Researcher: The target is a Microbacterium protein annotated as polyketide cyclase / dehydrase and lipid transport: MDHRYGFVSRWTVGAPRERCWDEVERMLRPGGSGAHWWPGVTVSDGPALLAAGEGLTLIVRSPLGYRLRVRLRLTEVVAGEMLAASSTGDLRGAGSLMIEPGAAAGESVLTIRWDVATTRAWMNATGWLLRPAFERAHTRVMAHGEAGLRRALDGSV

The starting nanobody, numbered sequentially, is: EVQLVESGGRLVRTGGSLRLSCAASGRTLSDFAVGWFRQAPGKEREVVAAIFFATGYTWHADFVKGRFTISRDNAKNTVYLQMNSLKPEDTAVYYCAALDLNGDDPATFQYWGQGTQVTVSS

The two are predicted to dock like this:
Amino acid sequence: MDHRYGFVSRWTVGAPRERCWDEVERMLRPGGSGAHWWPGVTVSDGPALLAAGEGLTLIVRSPLGYRLRVRLRLTEVVAGEMLAASSTGDLRGAGSLMIEPGAAAGESVLTIRWDVATTRAWMNATGWLLRPAFERAHTRVMAHGEAGLRRALDGSV
Amino acid sequence: EVQLVESGGRLVRTGGSLRLSCAASGRTLSDFAVGWFRQAPGKEREVVAAIFFATGYTWHADFVKGRFTISRDNAKNTVYLQMNSLKPEDTAVYYCAALDLNGDDPATFQYWGQGTQVTVSS
């Protein structure tokens, strides 16, 4: 109960959905190391093709100093539109990313959802006290992701 | 293994100030959260403040907010508790403790100092 979290983040970026999808895909698959736009998030064992049933590992470095190792199994992939995954490891539950056109031409909105429980004993033992800090840490990680994606979409590098 | 040594506890008058220190050796505190705890005679140990050492993120219990401040000196591998506006209710043994955020997954703080006595007289 105290260790369950539901998060929704919405990123508005000035690029069409296809470009957004390309950057997300580049980050998640092998050989994309030079395209890491999300500070503090490392992907290992990424699949050659994003498809349902494939797995990958995220290593998330919290702005509080701890690291979370999260194993994802893709449950649905619709190219250019959405990813859904179940998670295990340090966060157990489900997550999704959906890309939709924005209000302005050439704009996209990425909606990222997490419905997860922490499994680390110290986090669960301190959640009654530190839950707000953990929530703020999540918000900071997501803000860095949004800024990083915007930079990647703006730059041709 | 990390070893923690507190210092700075003494007798002070109501309204006075103290700074407690917690020096760590054996390992750098960069992978640790460090907390100050206190225990008055006949009472349960309670958390006073905590800091995520690598980043300097802090938390303070409501009963000390505005009066106590946790801080750290990265170069000295040391955590401090600045205690101002002391009250007789603050009389306790103060302990420094560390939790390895990225190692084994214990439910509670693993490494404890010996404690330092703070006494606040009327």
């Amino acid at each position: 109960m105290d260790h369950r979290y539901g998060f929704v983040s919405r990123w508005t970026v000035g690029a069409p959905r296809e470009r957004c999808w390309d950057e997300v895909e580049r980050m998640l698959r092998p050989g994309g190391s030079g395209a890491h736009w999300w500070p503090g998030v490392t992907v290992s064992d990424g699949p050659a093709l994003l498809a349902a049933g494939e797995g990958l590992t995220l290593i998330v470095r919290s702005p509080l100093g701890y690291r979370l190792r999260v194993r994802l199994r893709l449950t649905e992939v619709v190219a250019g539109e959405m990813l859904a995954a179940s998670s295990t490891g340090d966060l157990r539950g489900a997550g999704s990313l959906m890309i939709e056109p924005g209000a302005a031409a050439g704009e996209s909105v990425l909606t990222i959802r997490w419905d997860v429980a922490t499994t680390r004993a110290w986090m669960n033992a301190t959640g009654w006290l530190l839950r707000p800090a953990f929530e703020r840490a999540h918000t900071r990680v997501m803000a860095h992701g949004e800024a990083g994606l915007r930079r990647a979409l703006d730059g041709s590098v | 293994e990390v070893q923690l040594v507190e210092s700075g506890g003494r007798l002070v008058r109501t309204g006075g100030s103290l700074r407690l220190s917690c020096a760590a050796s054996g390992r750098t505190l960069s992978d640790f959260a460090v907390g100050w705890f206190r225990q008055a005679p006949g009472k349960e140990r309670e958390v006073v403040a905590a800091i995520f050492f690598a980043t300097g993120y802090t938390w303070h219990a409501d009963f000390v907010k505005g009066r106590f401040t946790i801080s750290r000196d990265n170069a000295k591998n040391t955590v401090y508790l600045q205690m101002n506006s002391l009250k007789p209710e603050d009389t306790a043994v103060y302990y420094c403790a560390a939790l390895d955020l990225n190692g084994d997954d214990p439910a509670t703080f693993q490494y404890w100092g010996q404690g330092t006595q703070v006494t606040v007289s009327s």

Modeller: All structures and effects on binding here are computed, not measured.

Researcher: The first trial is p.Leu101Val in the binder's CDR3. Leucine rests against target Tyr66 and Trp122, and its backbone hydrogen-bonds to Arg120 and Trp122.

Modeller: The swap is computed to be favorable and becomes the running best. Valine keeps both aromatic contacts and the Trp122 bond, while binder Thr55 gains a bond to target Leu64's backbone. Leucine's extra length seems unnecessary.

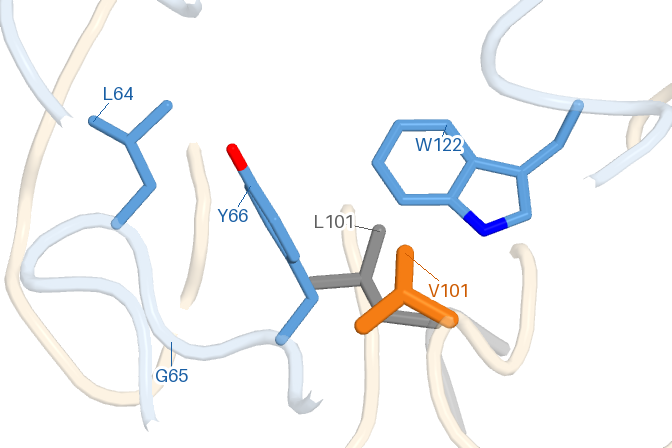
The p.Leu101Val swap, old side chain gray and new orange, with target Leu64, Tyr66 and Trp122 in blue. Dashes in these pictures mark polar contacts in a single prediction; the text counts only contacts that most of the models share.

Researcher: What about p.Asn102Ser? Asparagine hydrogen-bonds to the target backbone at Gly65 and Arg67 and lies against Tyr66 and Arg67.

Modeller: It is predicted to bind far more weakly. No reliable pose emerges, but serine may be too short to bridge those backbone groups.

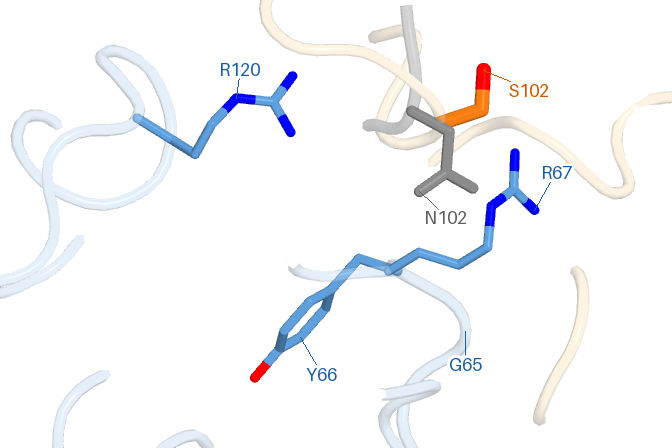
The p.Asn102Ser variant laid onto the earlier pose, beside target Gly65, Tyr66 and Arg67.

Researcher: And p.Ala107Ile, where alanine grazes target Ala121, Trp122 and Ala125?

Modeller: That is far inferior by the score. Isoleucine still brushes Ala121 and Ala125, so the contacts hardly explain the drop.

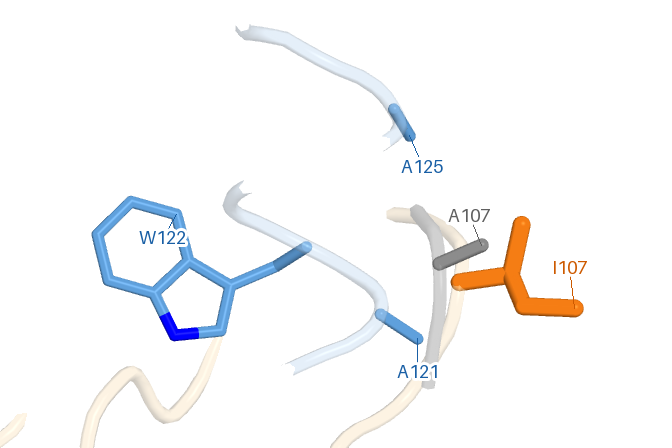
The p.Ala107Ile swap near target Ala121, Trp122 and Ala125.

Researcher: In CDR2, p.Phe52Leu replaces a ring nestled among target Leu64, Tyr66, Trp122 and Leu130.

Modeller: It underperforms badly in silico, with no dependable placement. Hydrophobicity alone seems insufficient; this patch probably suits a broad, flat ring.

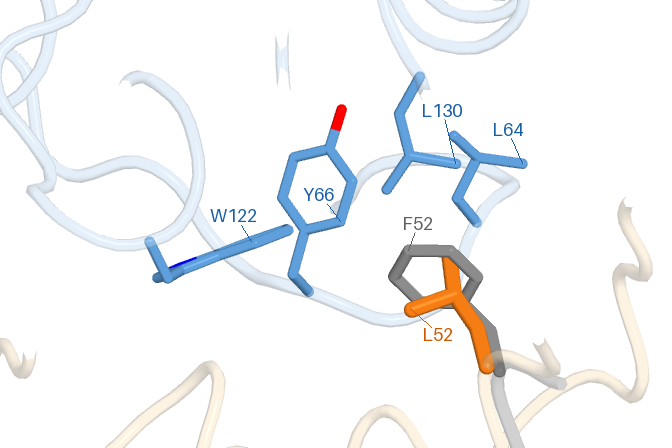
The p.Phe52Leu swap among target Leu64, Tyr66, Trp122 and Leu130.

Researcher: What of p.Phe52Tyr at that patch, together with p.Thr55Ser? Threonine touches target Pro63 and Leu64 and bonds to Leu64's backbone.

Modeller: The pair is computed to be strongly unfavorable, and its pose is uncertain. Burying tyrosine's hydroxyl could be costly, but so could losing threonine's methyl.

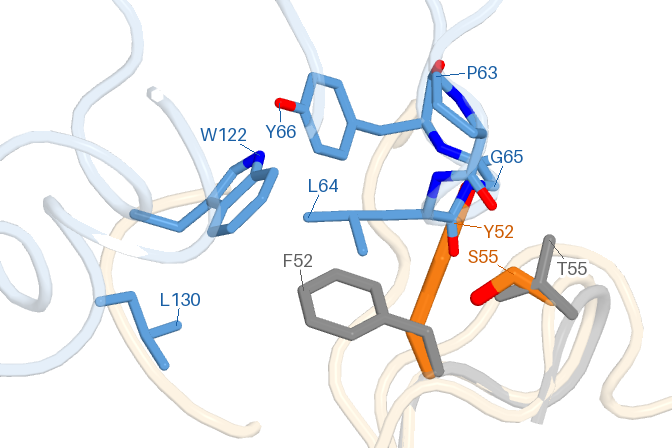
The p.Phe52Tyr and p.Thr55Ser variant laid onto the earlier pose, with target Pro63, Leu64, Tyr66 and Trp122.

Researcher: Next are p.Tyr57Asp and p.Asp105Gln. Tyrosine contacts target Leu64 and Ala133 and hydrogen-bonds to Arg136. Aspartate forms a salt bridge with target Arg120 and bonds to the backbone of Ala121 and Trp122.

Modeller: Together they are predicted to diminish binding sharply. There is no trustworthy pose, and losing either the ring or the salt bridge could be responsible.

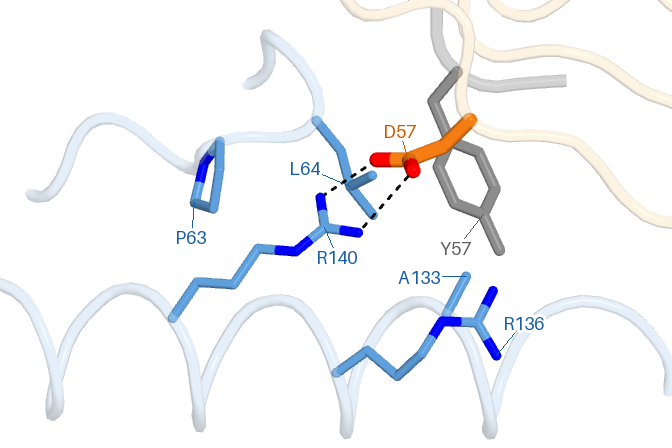
The p.Tyr57Asp swap with target Leu64, Ala133 and Arg136.

Researcher: How does p.Ala33Leu fare? This CDR1 alanine has no consistent target contact.

Modeller: It outperforms the running best in silico and is carried forward. Leucine just reaches target Thr126 and Leu130, and binder Val47 now meets target Trp128. Binder Asp31 loses a salt bridge to target Arg67, and binder Gly103 a backbone bond to target Arg120. Wider nonpolar coverage may outweigh those losses.

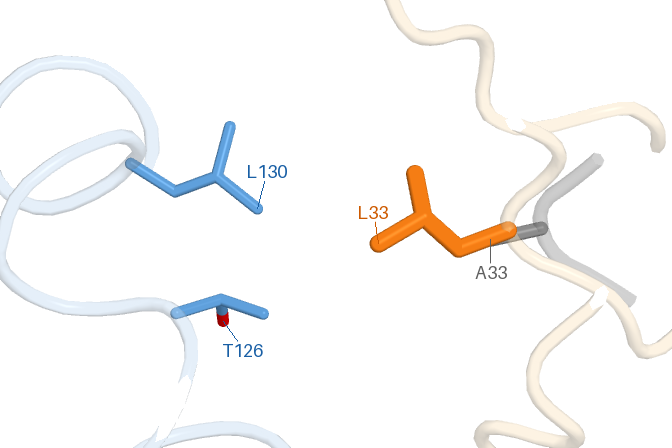
The p.Ala33Leu swap near target Thr126 and Leu130.

Researcher: Then come p.Asp31Trp and p.Gly103Arg, whose old residues only skim target Arg67 and Arg120, respectively.

Modeller: This variant is inferior by the score. Neither new residue holds a contact, and binder Asn102 stops leaning on target Arg67. The added bulk apparently finds no partner.

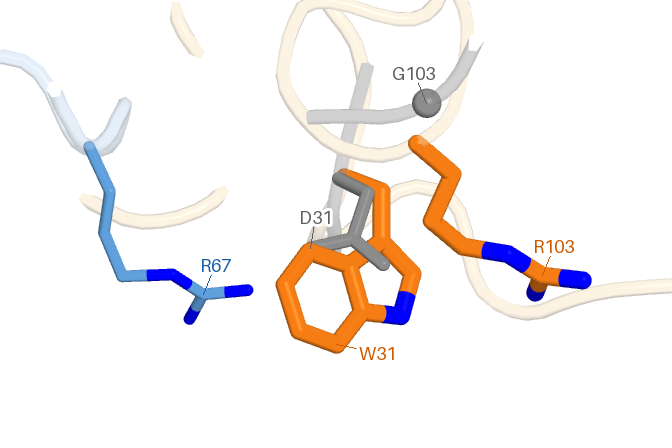
The p.Asp31Trp and p.Gly103Arg swaps with target Arg67.

Researcher: What does p.Asp105Trp do? Aspartate still pairs with target Arg120 and bonds to the backbone of Ala121 and Trp122.

Modeller: It is predicted to diminish binding greatly. Tryptophan merely grazes Ala121, and binder Pro106 loses its backbone bond to target Trp122, although binder Gly103 and Ala107 gain contacts. A small carboxylate probably suits this helix start, with its free backbone NH groups and neighboring arginine.

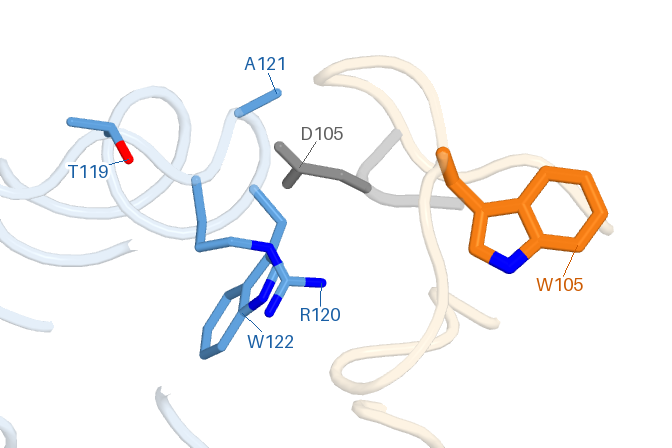
The p.Asp105Trp swap beside target Arg120, Ala121 and Trp122.

Researcher: Consider p.Thr55Ala with p.Trp59Val. Threonine touches target Leu64, tryptophan covers target Leu129 and Leu130, and they bond to the backbone of Leu64 and Leu129, respectively.

Modeller: The variant is predicted to bind more tightly, and both swaps join the running best. The smaller residues keep those leucine contacts, and binder Leu33 settles against target Leu130. Both backbone bonds go, as does binder Tyr57's bond to target Arg136. Nonpolar fit may matter more here, though neither swap can be credited alone.

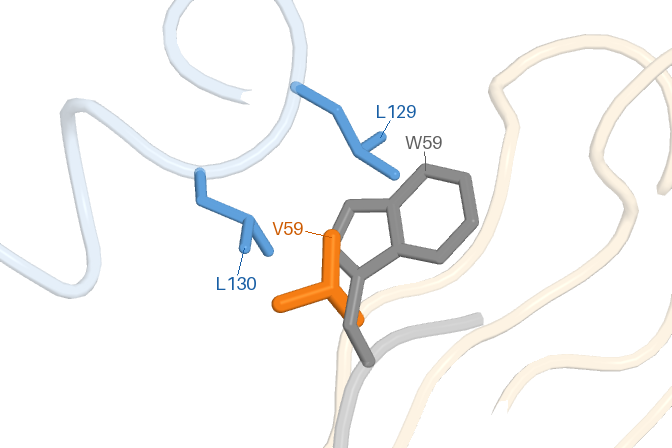
The p.Trp59Val swap against target Leu129 and Leu130.

Researcher: How about p.Val101Trp with p.Asn102Asp? Valine sits against target Tyr66 and Trp122, its backbone now bonding to both Arg120 and Trp122. Asparagine holds the target backbone at Gly65 and Arg67.

Modeller: The combination is computed to be unfavorable. Tryptophan adds contact with Gly65 but loses the Trp122 bond, the new aspartate has no stable contact, and binder Asp105 loses part of its hold. Aspartate lacks asparagine's hydrogen-bond donor, which may matter, but tryptophan's bulk could also contribute.

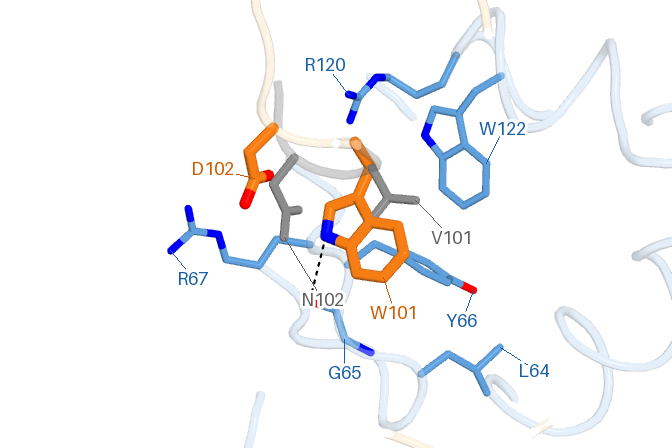
The p.Val101Trp and p.Asn102Asp swaps with target Gly65, Tyr66, Arg67 and Trp122.

Researcher: And p.Phe52Met, where the ring meets target Leu64, Tyr66, Trp122 and Leu130?

Modeller: In silico, it underperforms. Methionine reaches only Leu64, suggesting that a flexible chain cannot span the patch as phenylalanine does.

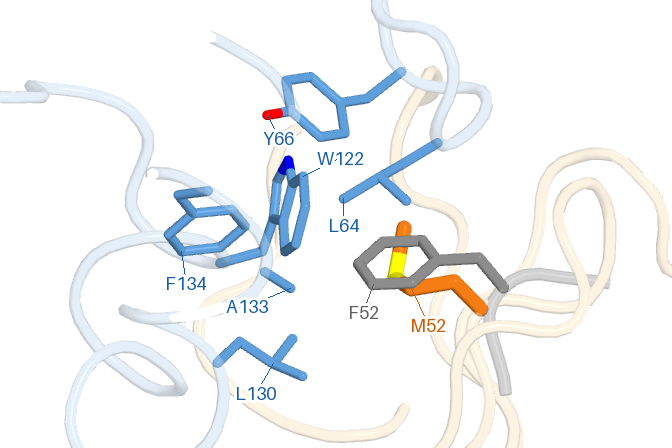
The p.Phe52Met swap among target Leu64, Tyr66, Trp122 and Leu130.

Researcher: What happens with p.Val101Pro, replacing the valine against target Tyr66 and Trp122?

Modeller: It is about level by the score, so valine stays. Proline keeps both ring contacts and the Trp122 bond but drops the bond to target Arg120, and binder Asp31 picks up target Gly65. Another compact nonpolar residue apparently serves as well.

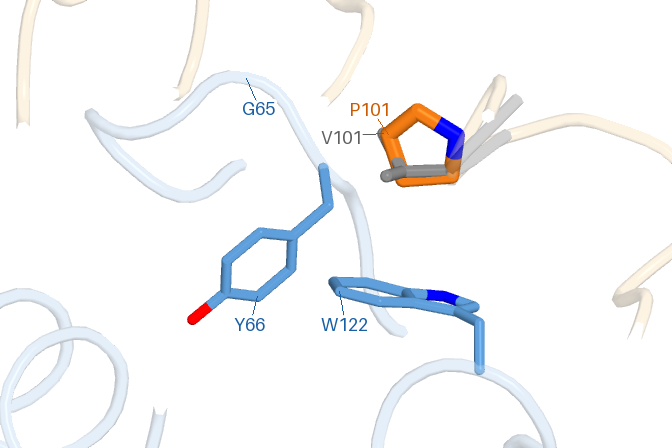
The p.Val101Pro swap beside target Gly65, Tyr66 and Trp122.

Researcher: What of p.Leu33Ala with p.Ala107Asp? Leucine rests on target Leu130, and alanine skims target Ala121, Trp122 and Ala125.

Modeller: The variant is predicted to bind more weakly. The Leu130 contact vanishes, and aspartate only brushes Ala121 and Ala125. Undoing the favorable leucine probably contributes; aspartate's share is unclear.

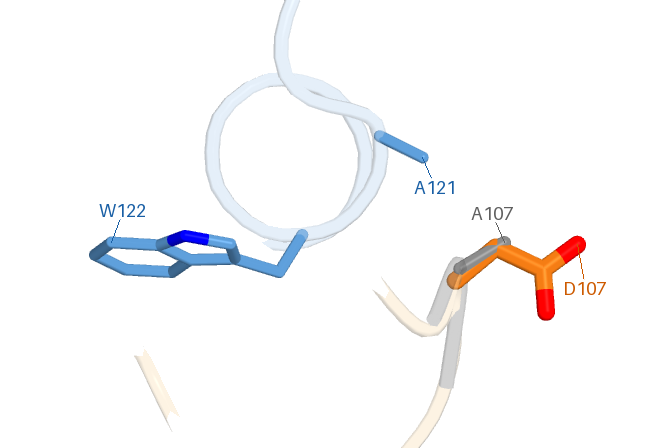
The p.Ala107Asp swap near target Ala121 and Trp122.

Researcher: Take p.Val101Tyr with p.Pro106Val. Valine touches target Tyr66 and Trp122, and proline shares a backbone-to-backbone bond with Trp122.

Modeller: Predicted binding is essentially unchanged, and the running best stands. Tyrosine adds contact with target Gly65 and a bond to Leu64's backbone, while binder Asn102 slips off target Tyr66. Binder Val106 preserves the Trp122 bond, plausibly because it needs only main-chain atoms. Extra contacts evidently need not boost predicted binding, although the two swaps could be offsetting each other.

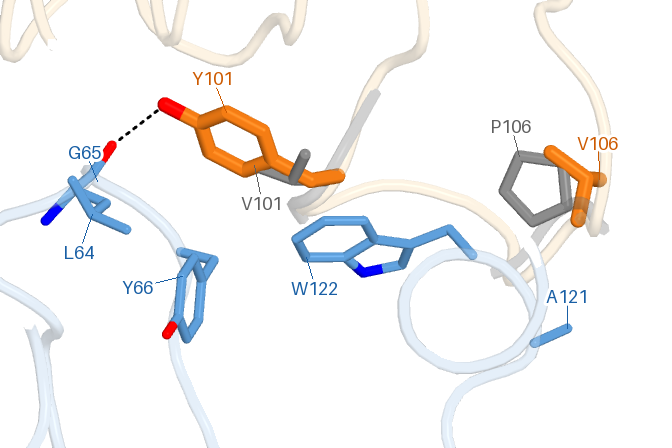
The p.Val101Tyr and p.Pro106Val swaps with target Leu64, Gly65, Tyr66 and Trp122.

Researcher: And p.Asn102Met? Asparagine touches target Tyr66 and bonds to the backbone of Gly65 and Arg67.

Modeller: By the score, it is far inferior. Methionine only grazes Gly65 and Tyr66, and binder Val101 loses its backbone bonds to target Arg120 and Trp122. The amide likely anchors this stretch of CDR3.

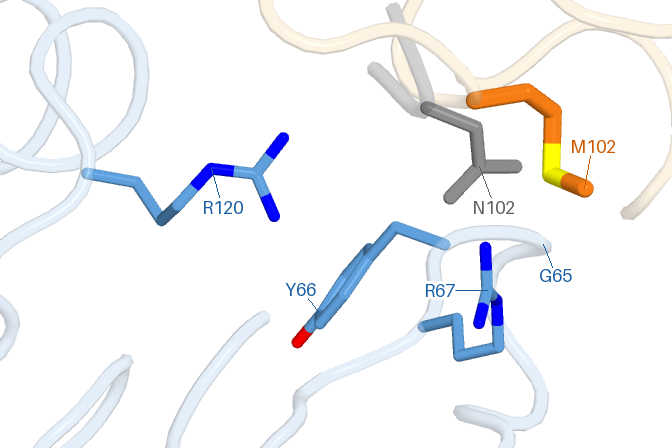
The p.Asn102Met swap beside target Gly65, Tyr66, Arg67 and Arg120.

Researcher: Which design is best overall?

Modeller: The one carrying p.Ala33Leu, p.Thr55Ala, p.Trp59Val and p.Leu101Val, which far outperforms the start in silico and has a confidently predicted interface: EVQLVESGGRLVRTGGSLRLSCAASGRTLSDFLVGWFRQAPGKEREVVAAIFFAAGYTVHADFVKGRFTISRDNAKNTVYLQMNSLKPEDTAVYYCAALDVNGDDPATFQYWGQGTQVTVSS

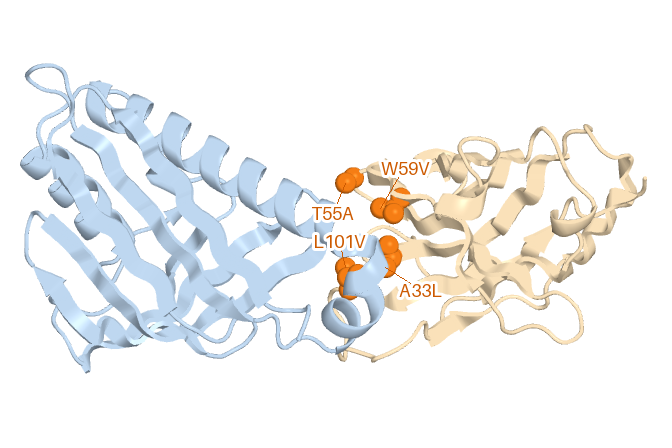
The whole final complex, target pale blue and binder pale orange, with side chains that differ from the start as orange spheres.

Researcher: What does this target want from a binder?

Modeller: The predictions favor a nonpolar surface held by precise polar anchors. Binder Phe52 spans target Leu64, Tyr66, Trp122 and Leu130. Binder Asn102 offers an amide to the target backbone at Gly65 and Arg67, and binder Asp105 offers a carboxylate to target Arg120 and the adjoining helix start.

Around these, the predictions favor binder Leu33 and the smaller Ala55 and Val59 as a pair, with Tyr57 retained. Position 101 accepts valine or proline, and tyrosine alongside Val106. The computed results argue against aliphatic replacements for Phe52, giving up either polar anchor, isoleucine at 107, and bulky residues at 31 and 103 together.